# Mutations in a nanobody designed against a helix-turn-helix transcriptional regulator

Target, a helix-turn-helix transcriptional regulator from Actinomycetota: MNTRVVYEVRRGGDMGAAVAAARRDRGLTQAELAEQLGIDRGYLAAIETGRTNRLIEHLLRALRRLGADVTVTWPAAPSAGASRVDR

Starting nanobody (both chains numbered sequentially): QVQLQESGGGLVQAGGSLRLSCAASGHTSSINAMGWFRQAPGKEREFVGAISRSGLMKSYADSVKDRFTISRDNAKNTVYLEMNNLKPEDTAVYYCAATTSSSRKWELESAYNYWGQGTQVTVSS

In silico complex, binder last:
């Protein structure tokens, strides 16, 4: 059985929350993803907990006013292995 | 303890739409996610979709993506399943379920602690 995750983005912080959810679905720690991206782990952690800026907020507000929905979508990892309980 | 009450089932023609509701009561603050399952006669119960407490994260079986939408109203402690473009193969008893676990394995029946009694959906061709 195949499933699809849909993460709604209403505010800039929701972008980071979607990153955290997708990362966990792939079984990656923050340190592992940060290394793959070439960024500091602490910076990734701030993004995942809601760091945002005016550009992102304005873009999302504009899209919503124009009637657009913003989502982050990914195919769920198979139930046998990819999801991790947050510790 | 949590109680779940489904409603909104019925008979509908193929191509039609139906909206199911699942009202949660009791110790609802412990619920981390709610989901929908369905069971057709003679078949195993199968995952339809699930929604996080925040309502921002949703998961759908591929067979119903694009046709079904899950939403929630936290003020009413109610989760909805909006079903569009219904097909005869969607005929089943639909069950609401809730989990207190932080696990994201929402497609597994074993992830859920609480279950509703089910509501019948019949799609005629």
């Amino acid at each position: 059985m195949n499933t699809r995750v849909v993460y709604e983005v209403r505010r800039g912080g929701d972008m980071g929350a979607a990153v955290a959810a997708a990362r966990r679905d792939r079984g990656l720690t923050q340190a592992e993803l940060a290394e793959q991206l070439g960024i500091d782990r602490g910076y990734l952690a701030a993004i995942e907990t809601g760091r945002t800026n005016r550009l992102i907020e304005h873009l999302l507000r504009a899209l919503r006013r124009l009637g657009a929905d913003v989502t982050v979508t990914w195919p769920a990892a198979p139930s046998a292995g990819a999801s991790r309980v947050d510790r | 303890q949590v109680q779940l009450q489904e409603s909104g089932g019925g008979l509908v023609q193929a191509g039609g739409s139906l909206r199911l509701s699942c009202a949660a009561s009791g110790h609802t603050s412990s619920i981390n996610a709610m989901g929908w399952f369905r069971q057709a006669p003679g078949k195993e119960r199968e995952f339809v979709g699930a929604i996080s407490r925040s309502g921002l994260m949703k998961s759908y079986a591929d067979s119903v993506k694009d046709r079904f939408t899950i939403s929630r109203d936290n003020a009413k402690n109610t989760v909805y399943l909006e079903m569009n473009n219904l097909k005869p193969e969607d005929t089943a008893v639909y069950y609401c379920a809730a989990t207190t676990s932080s696990s994201r394995k929402w497609e597994l029946e074993s992830a859920y602690n609480y279950w509703g009694q089910g509501t019948q959906v019949t799609v005629s061709s």

All structures and binding effects described here were predicted computationally, not measured in the laboratory.

## L56Y, K58S and E107N

In silico, the affinity of the L56Y/K58S/E107N variant declined sharply relative to the running best, the starting nanobody. In CDR2, L56 had packed against target Y7, E8 and R10, and K58 had formed a salt bridge with target E8. In CDR3, E107 had hydrogen-bonded to target S79. The variant could not be placed reliably, and no single mutation could be blamed.

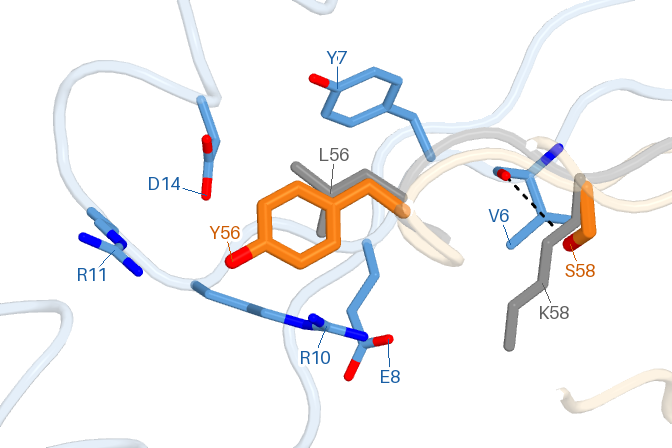
L56Y and K58S near target V6, Y7, E8, R10, R11 and D14, with old side chains gray, new ones orange and target residues blue. The close-ups each come from a single predicted structure, whose polar contacts are dashed; the text counts only contacts that most of the models share.

## L56M

Given L56M, the variant was expected to fall short of the running best in binding. Methionine kept the backbone hydrogen bond to target E8 and packed against E8 and D14, but lost Y7 and R10. Neighboring binder M57 also lost contact with target A21. Leucine's branched end probably fitted this surface better than a flexible, linear chain.

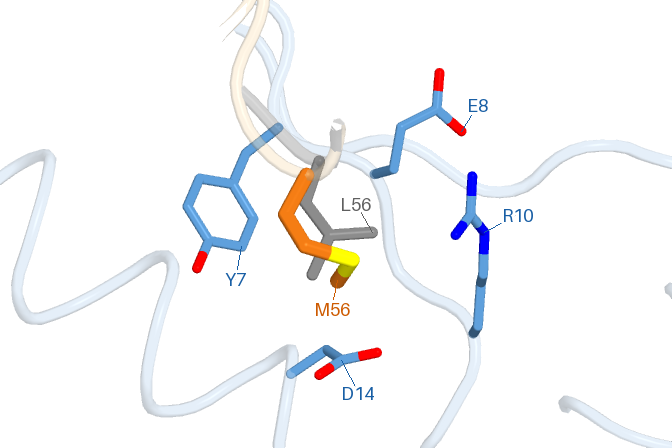
L56M with target Y7, E8, R10 and D14.

## L56V

The predicted effect of L56V on binding was detrimental. The modelled pose was uncertain, leaving the new contacts unknown. Valine is shorter than leucine and branches next to the backbone, so it may have reproduced the packing along target Y7, E8 and R10 poorly.

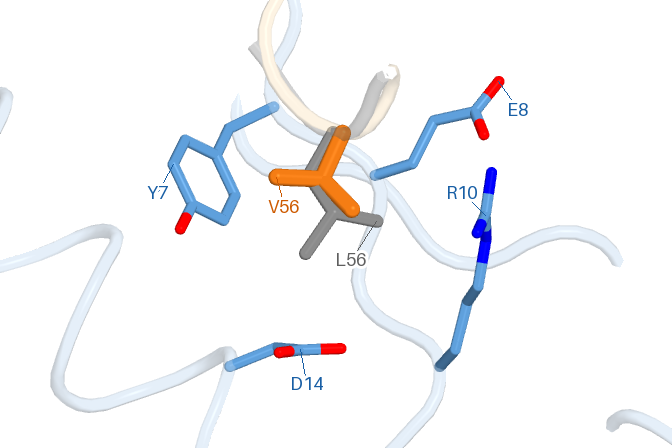
L56V with target Y7, E8, R10 and D14.

## G55S, K58E and L108P

Together, G55S, K58E and L108P were computed to destabilize the complex greatly. Binder G55 had grazed target E8 and R10, while L108 in CDR3 had rested against target S79. No dependable pose emerged. K58E replaced the salt-bridge partner of target E8 with a like charge, a plausible liability, although its effect was not isolated.

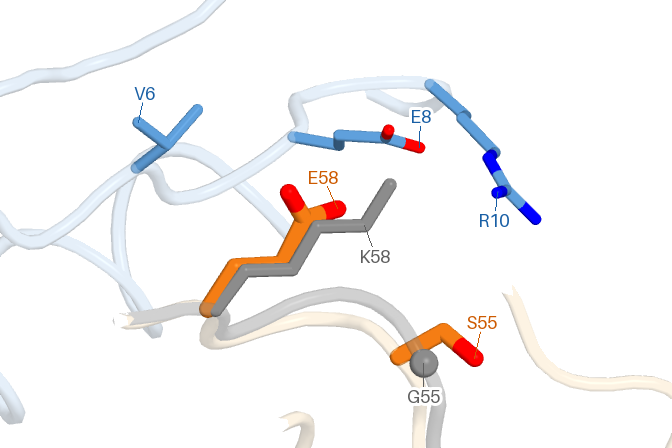
K58E and G55S, overlaid on the earlier design's pose, with target V6, E8 and R10.

## G55L, L56S and S59G

G55L, L56S and S59G were evaluated together, and the prediction for binding was strongly unfavorable. These CDR2 mutations added bulk beside target E8 and R10, removed the leucine that packed on Y7, and introduced a flexible glycine where serine had lightly contacted T3, R4 and V5. The binding geometry was unresolved, and their contributions could not be separated.

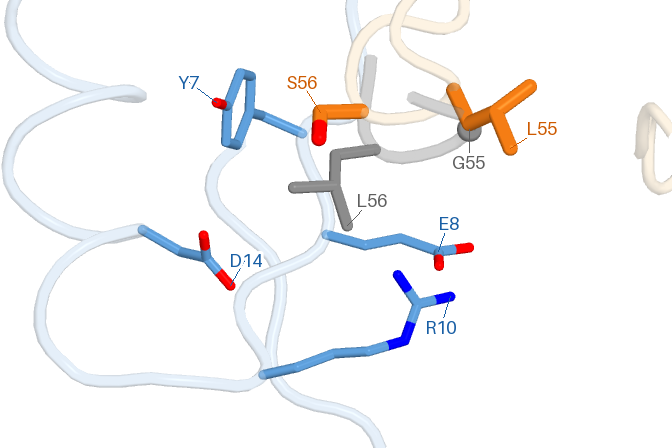
L56S and G55L with target Y7, E8, R10 and D14.

## R104T

In the presence of R104T, modelled binding appeared enhanced. R104 in CDR3 had lain close to the like charge of target R24. Threonine made no persistent target contact, and binder L56 lost its packing on target E8, so the gain probably reflected relief of repulsion. R104T was carried forward.

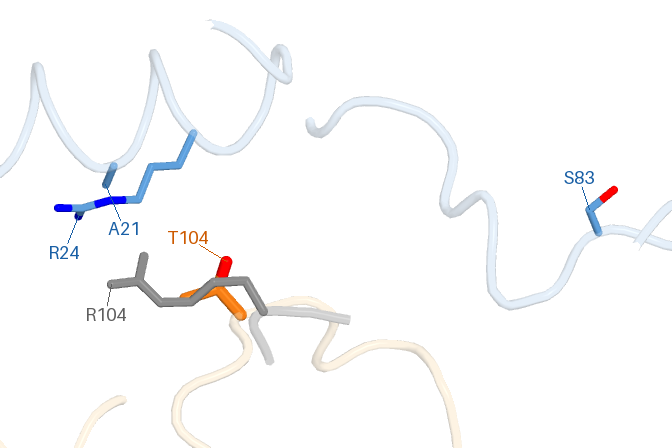
R104T with target A21, R24 and S83.

## S59E

The S59E variant's computed affinity improved over the running best. Serine had only brushed target T3, R4 and V5, whereas glutamate packed against T3 and hydrogen-bonded to it. The longer side chain apparently brought a polar group within reach of this target strand. S59E joined R104T in the running best.

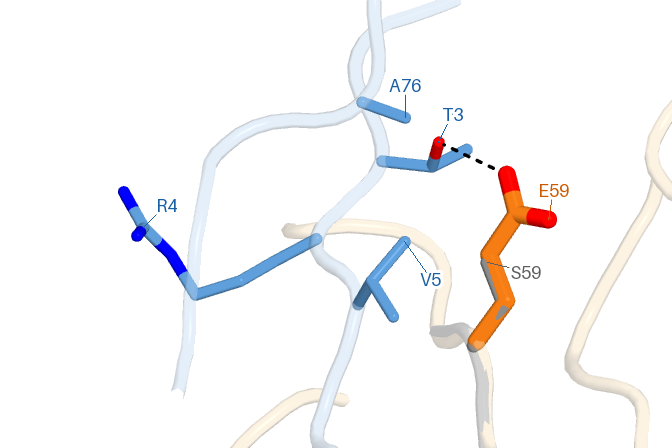
S59E with target T3, R4, V5 and A76.

## L56I

With L56I, the variant was expected to bind far more weakly than the running best. Leucine had packed on target Y7 and R10 and made a backbone hydrogen bond with E8; the isoleucine variant had no well-defined pose. Because the two residues are isomers, side-chain shape probably mattered beyond hydrophobicity alone.

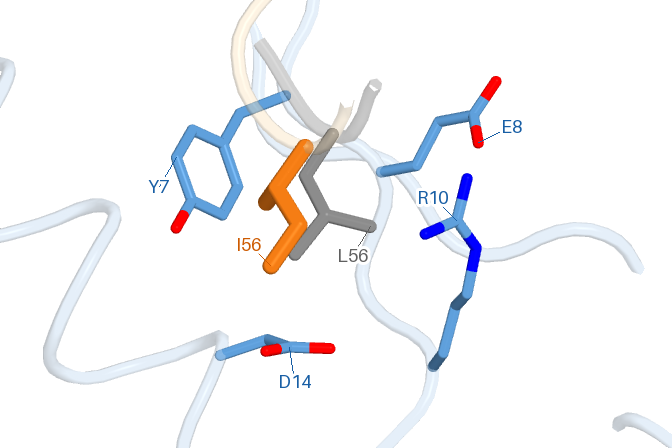
L56I with target Y7, E8, R10 and D14.

## K105L

The modelled effect of K105L on binding was severely detrimental. K105 in CDR3 had made only glancing contact with target A77 and S79, and the variant's placement was unreliable. Those light contacts did not explain so large a loss.

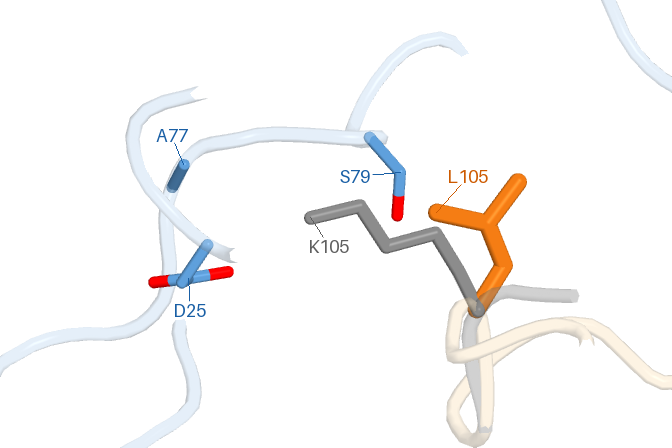
K105L, overlaid on the earlier design's pose, with target D25, A77 and S79.

## M57I

M57I was predicted to destabilize the complex substantially. This CDR2 methionine had spanned target strand residues V5 and Y7 and helix residue A21. Isoleucine retained only Y7, and binder L56 lost its own packing on that tyrosine. The shorter, branched side chain seemed unable to reach from strand to helix.

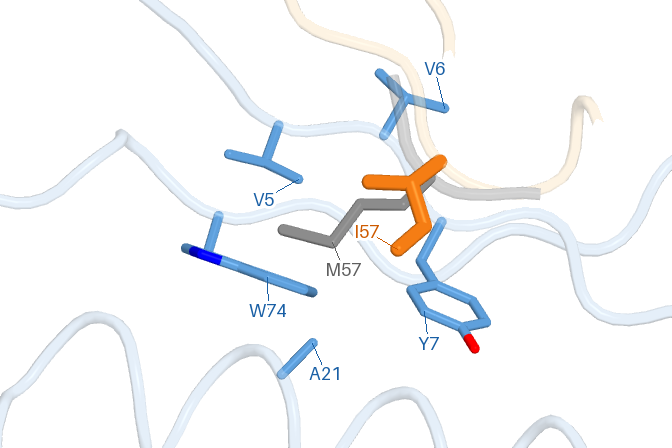
M57I with target V5, V6, Y7, A21 and W74.

## K58I

For K58I, the computational call on binding was strongly unfavorable. Lysine had combined a backbone hydrogen bond to target V6 with a salt bridge to E8. No credible pose was obtained, but isoleucine cannot pair with a carboxylate, suggesting that the charge was important.

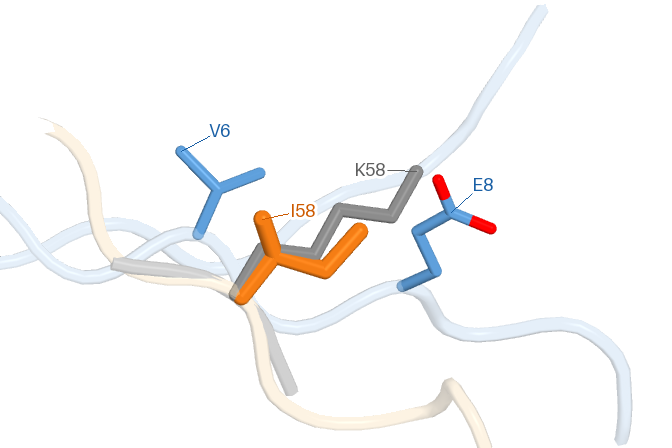
K58I, overlaid on the earlier design's pose, with target V6 and E8.

## M57R, E107S and A111L

With M57R, E107S and A111L present, predicted binding appeared enhanced. R57 kept methionine's packing on target V5 and Y7, exchanging the A21 contact for a salt bridge with helix residue D25. In CDR3, S107 gave up the hydrogen bond to target S79 and only skimmed T3 and S79, while position 111 remained without a stable target contact.

Binder L56, K58 and E59 also gained packing on target D14, E8 and V5, respectively. The new salt bridge was a plausible contributor, but no mutation was tested alone. All three were carried forward.

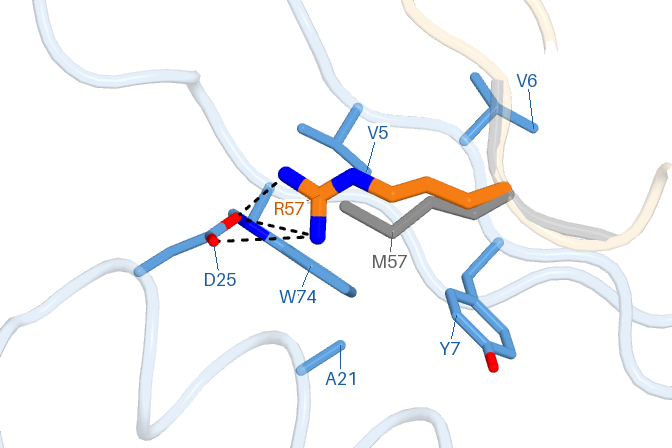
M57R with target V5, V6, Y7, A21, D25 and W74.

## R57Y

In silico, the R57Y variant's affinity fell far below that of the running best. Its pose could not be established. Tyrosine removed the charge that paired with target D25, and its rigid ring may have fitted poorly over V5 and Y7, where flexible methionine and arginine had both packed.

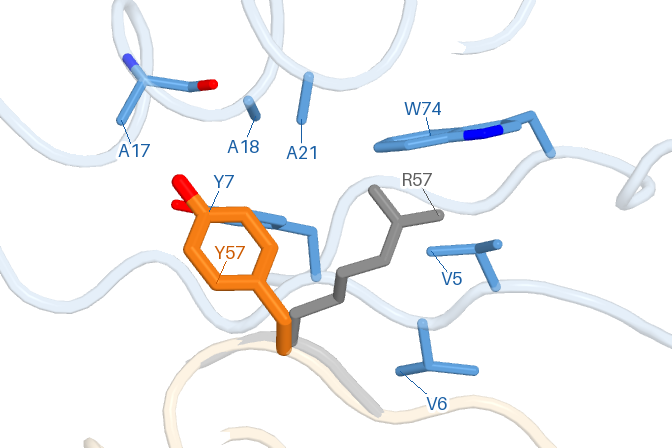
R57Y, overlaid on the earlier design's pose, with target V5, V6, Y7, A17, A18, A21 and W74.

## L108N

Given L108N, the variant was expected to roughly equal the running best in binding. Leucine by then made only marginal contact with target S79, and asparagine made no lasting contact, consistent with a peripheral position. The mutation was not kept.

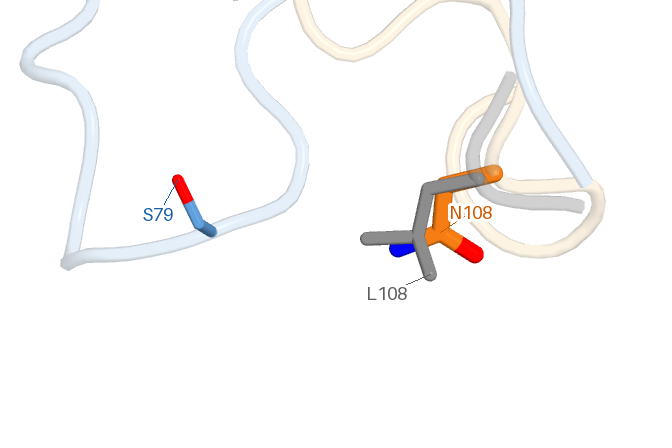
L108N with target S79.

## K58Y

The computed effect of K58Y on binding was highly detrimental. Tyrosine preserved the backbone hydrogen bond to target V6 and packed on V6 and E8, but the salt bridge disappeared. Binder F47 and L56 also lost packing on target M1 and E8, respectively. Aromatic packing apparently could not replace the charge pair.

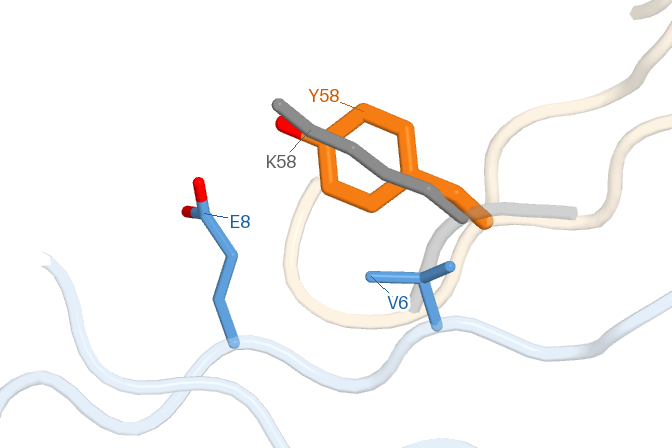
K58Y with target V6 and E8.

## E59S

The E59S reversion was predicted to destabilize the complex. Glutamate's hydrogen bond to target T3 and packing on T3 and V5 gave way to faint contacts with T3, R4 and V5. This mirrored S59E and supported the value of the longer side chain.

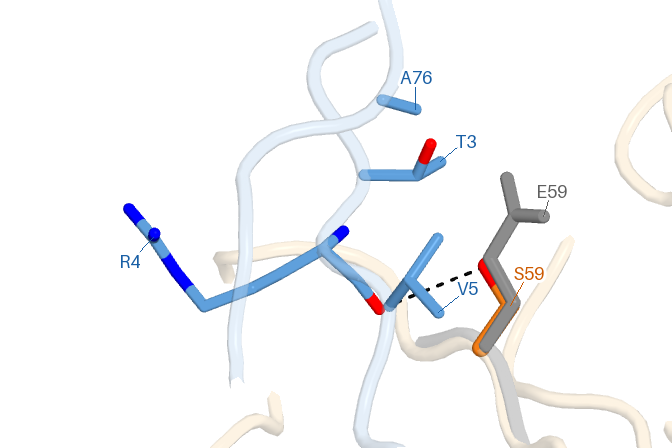
E59S with target T3, R4, V5 and A76.

## L56V in the R57 background

L56V was evaluated on the updated running best, and the binding prediction was unfavorable. Valine retained packing on target Y7 and E8 and the backbone hydrogen bond to E8, but no longer reached D14. Reach alone was probably insufficient, however, since M56 had contacted D14 and also fared worse than leucine.

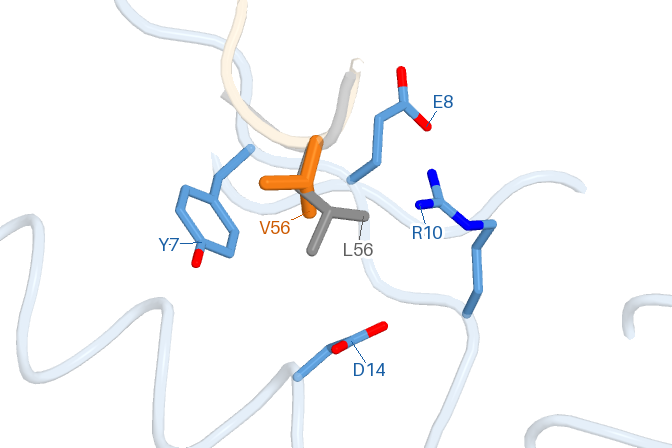
L56V with target Y7, E8, R10 and D14.

## K58D

In the presence of K58D, modelled binding appeared greatly diminished. Lysine had packed against target E8 and formed a salt bridge with it. The variant had no trustworthy pose, but a short acidic side chain would be expected to lose that pairing and repel E8.

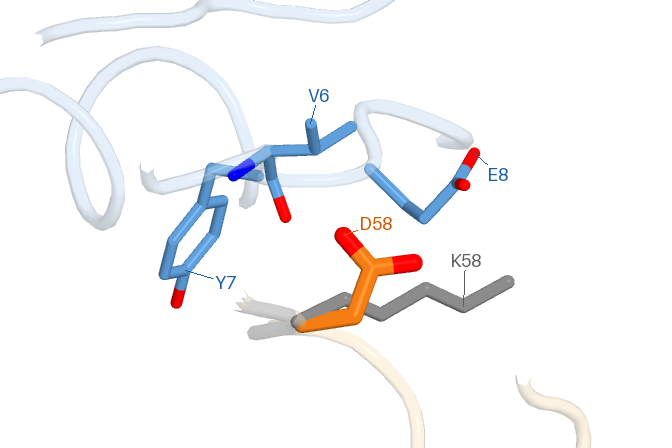
K58D, overlaid on the earlier design's pose, with target V6, Y7 and E8.

## Final design and target preferences

The best design overall carried M57R, S59E, R104T, E107S and A111L. It had a confidently modelled interface and was predicted to bind far better than the starting nanobody.

Final sequence: QVQLQESGGGLVQAGGSLRLSCAASGHTSSINAMGWFRQAPGKEREFVGAISRSGLRKEYADSVKDRFTISRDNAKNTVYLEMNNLKPEDTAVYYCAATTSSSTKWSLESLYNYWGQGTQVTVSS

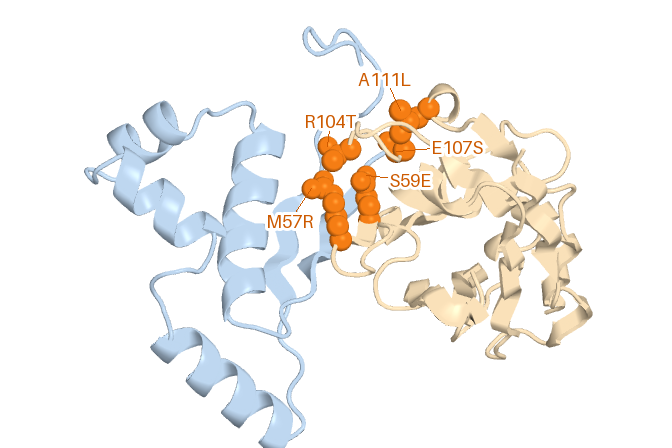
The final complex, with the target pale blue, the binder pale orange and side chains that differ from the start as orange spheres.

The interface centered on CDR2 and the adjoining framework running along the target's N-terminal strand. Binder L56, K58, Y60 and D62 made backbone hydrogen bonds with target E8, V6, R4 and N2, respectively. Framework F47 packed on target M1 and T3, and K65 on R4, although no framework position was varied. In this final model, T104 and K105 of CDR3 hydrogen-bonded to target D25 and S83, respectively.

The predictions favored leucine at binder position 56 against target Y7, and a long, flexible side chain at 57 across V5 and Y7, with arginine also reaching D25. They favored lysine at 58 to pair with target E8, glutamate at 59 to reach T3, and small, neutral threonine at 104. Position 108 tolerated asparagine.

They disfavored methionine, valine or isoleucine at binder position 56, isoleucine or tyrosine at 57, and every tested neutral or acidic replacement at 58. Serine at 59, leucine at 105 and a positive charge at 104, near target R24, were also predicted to be best avoided.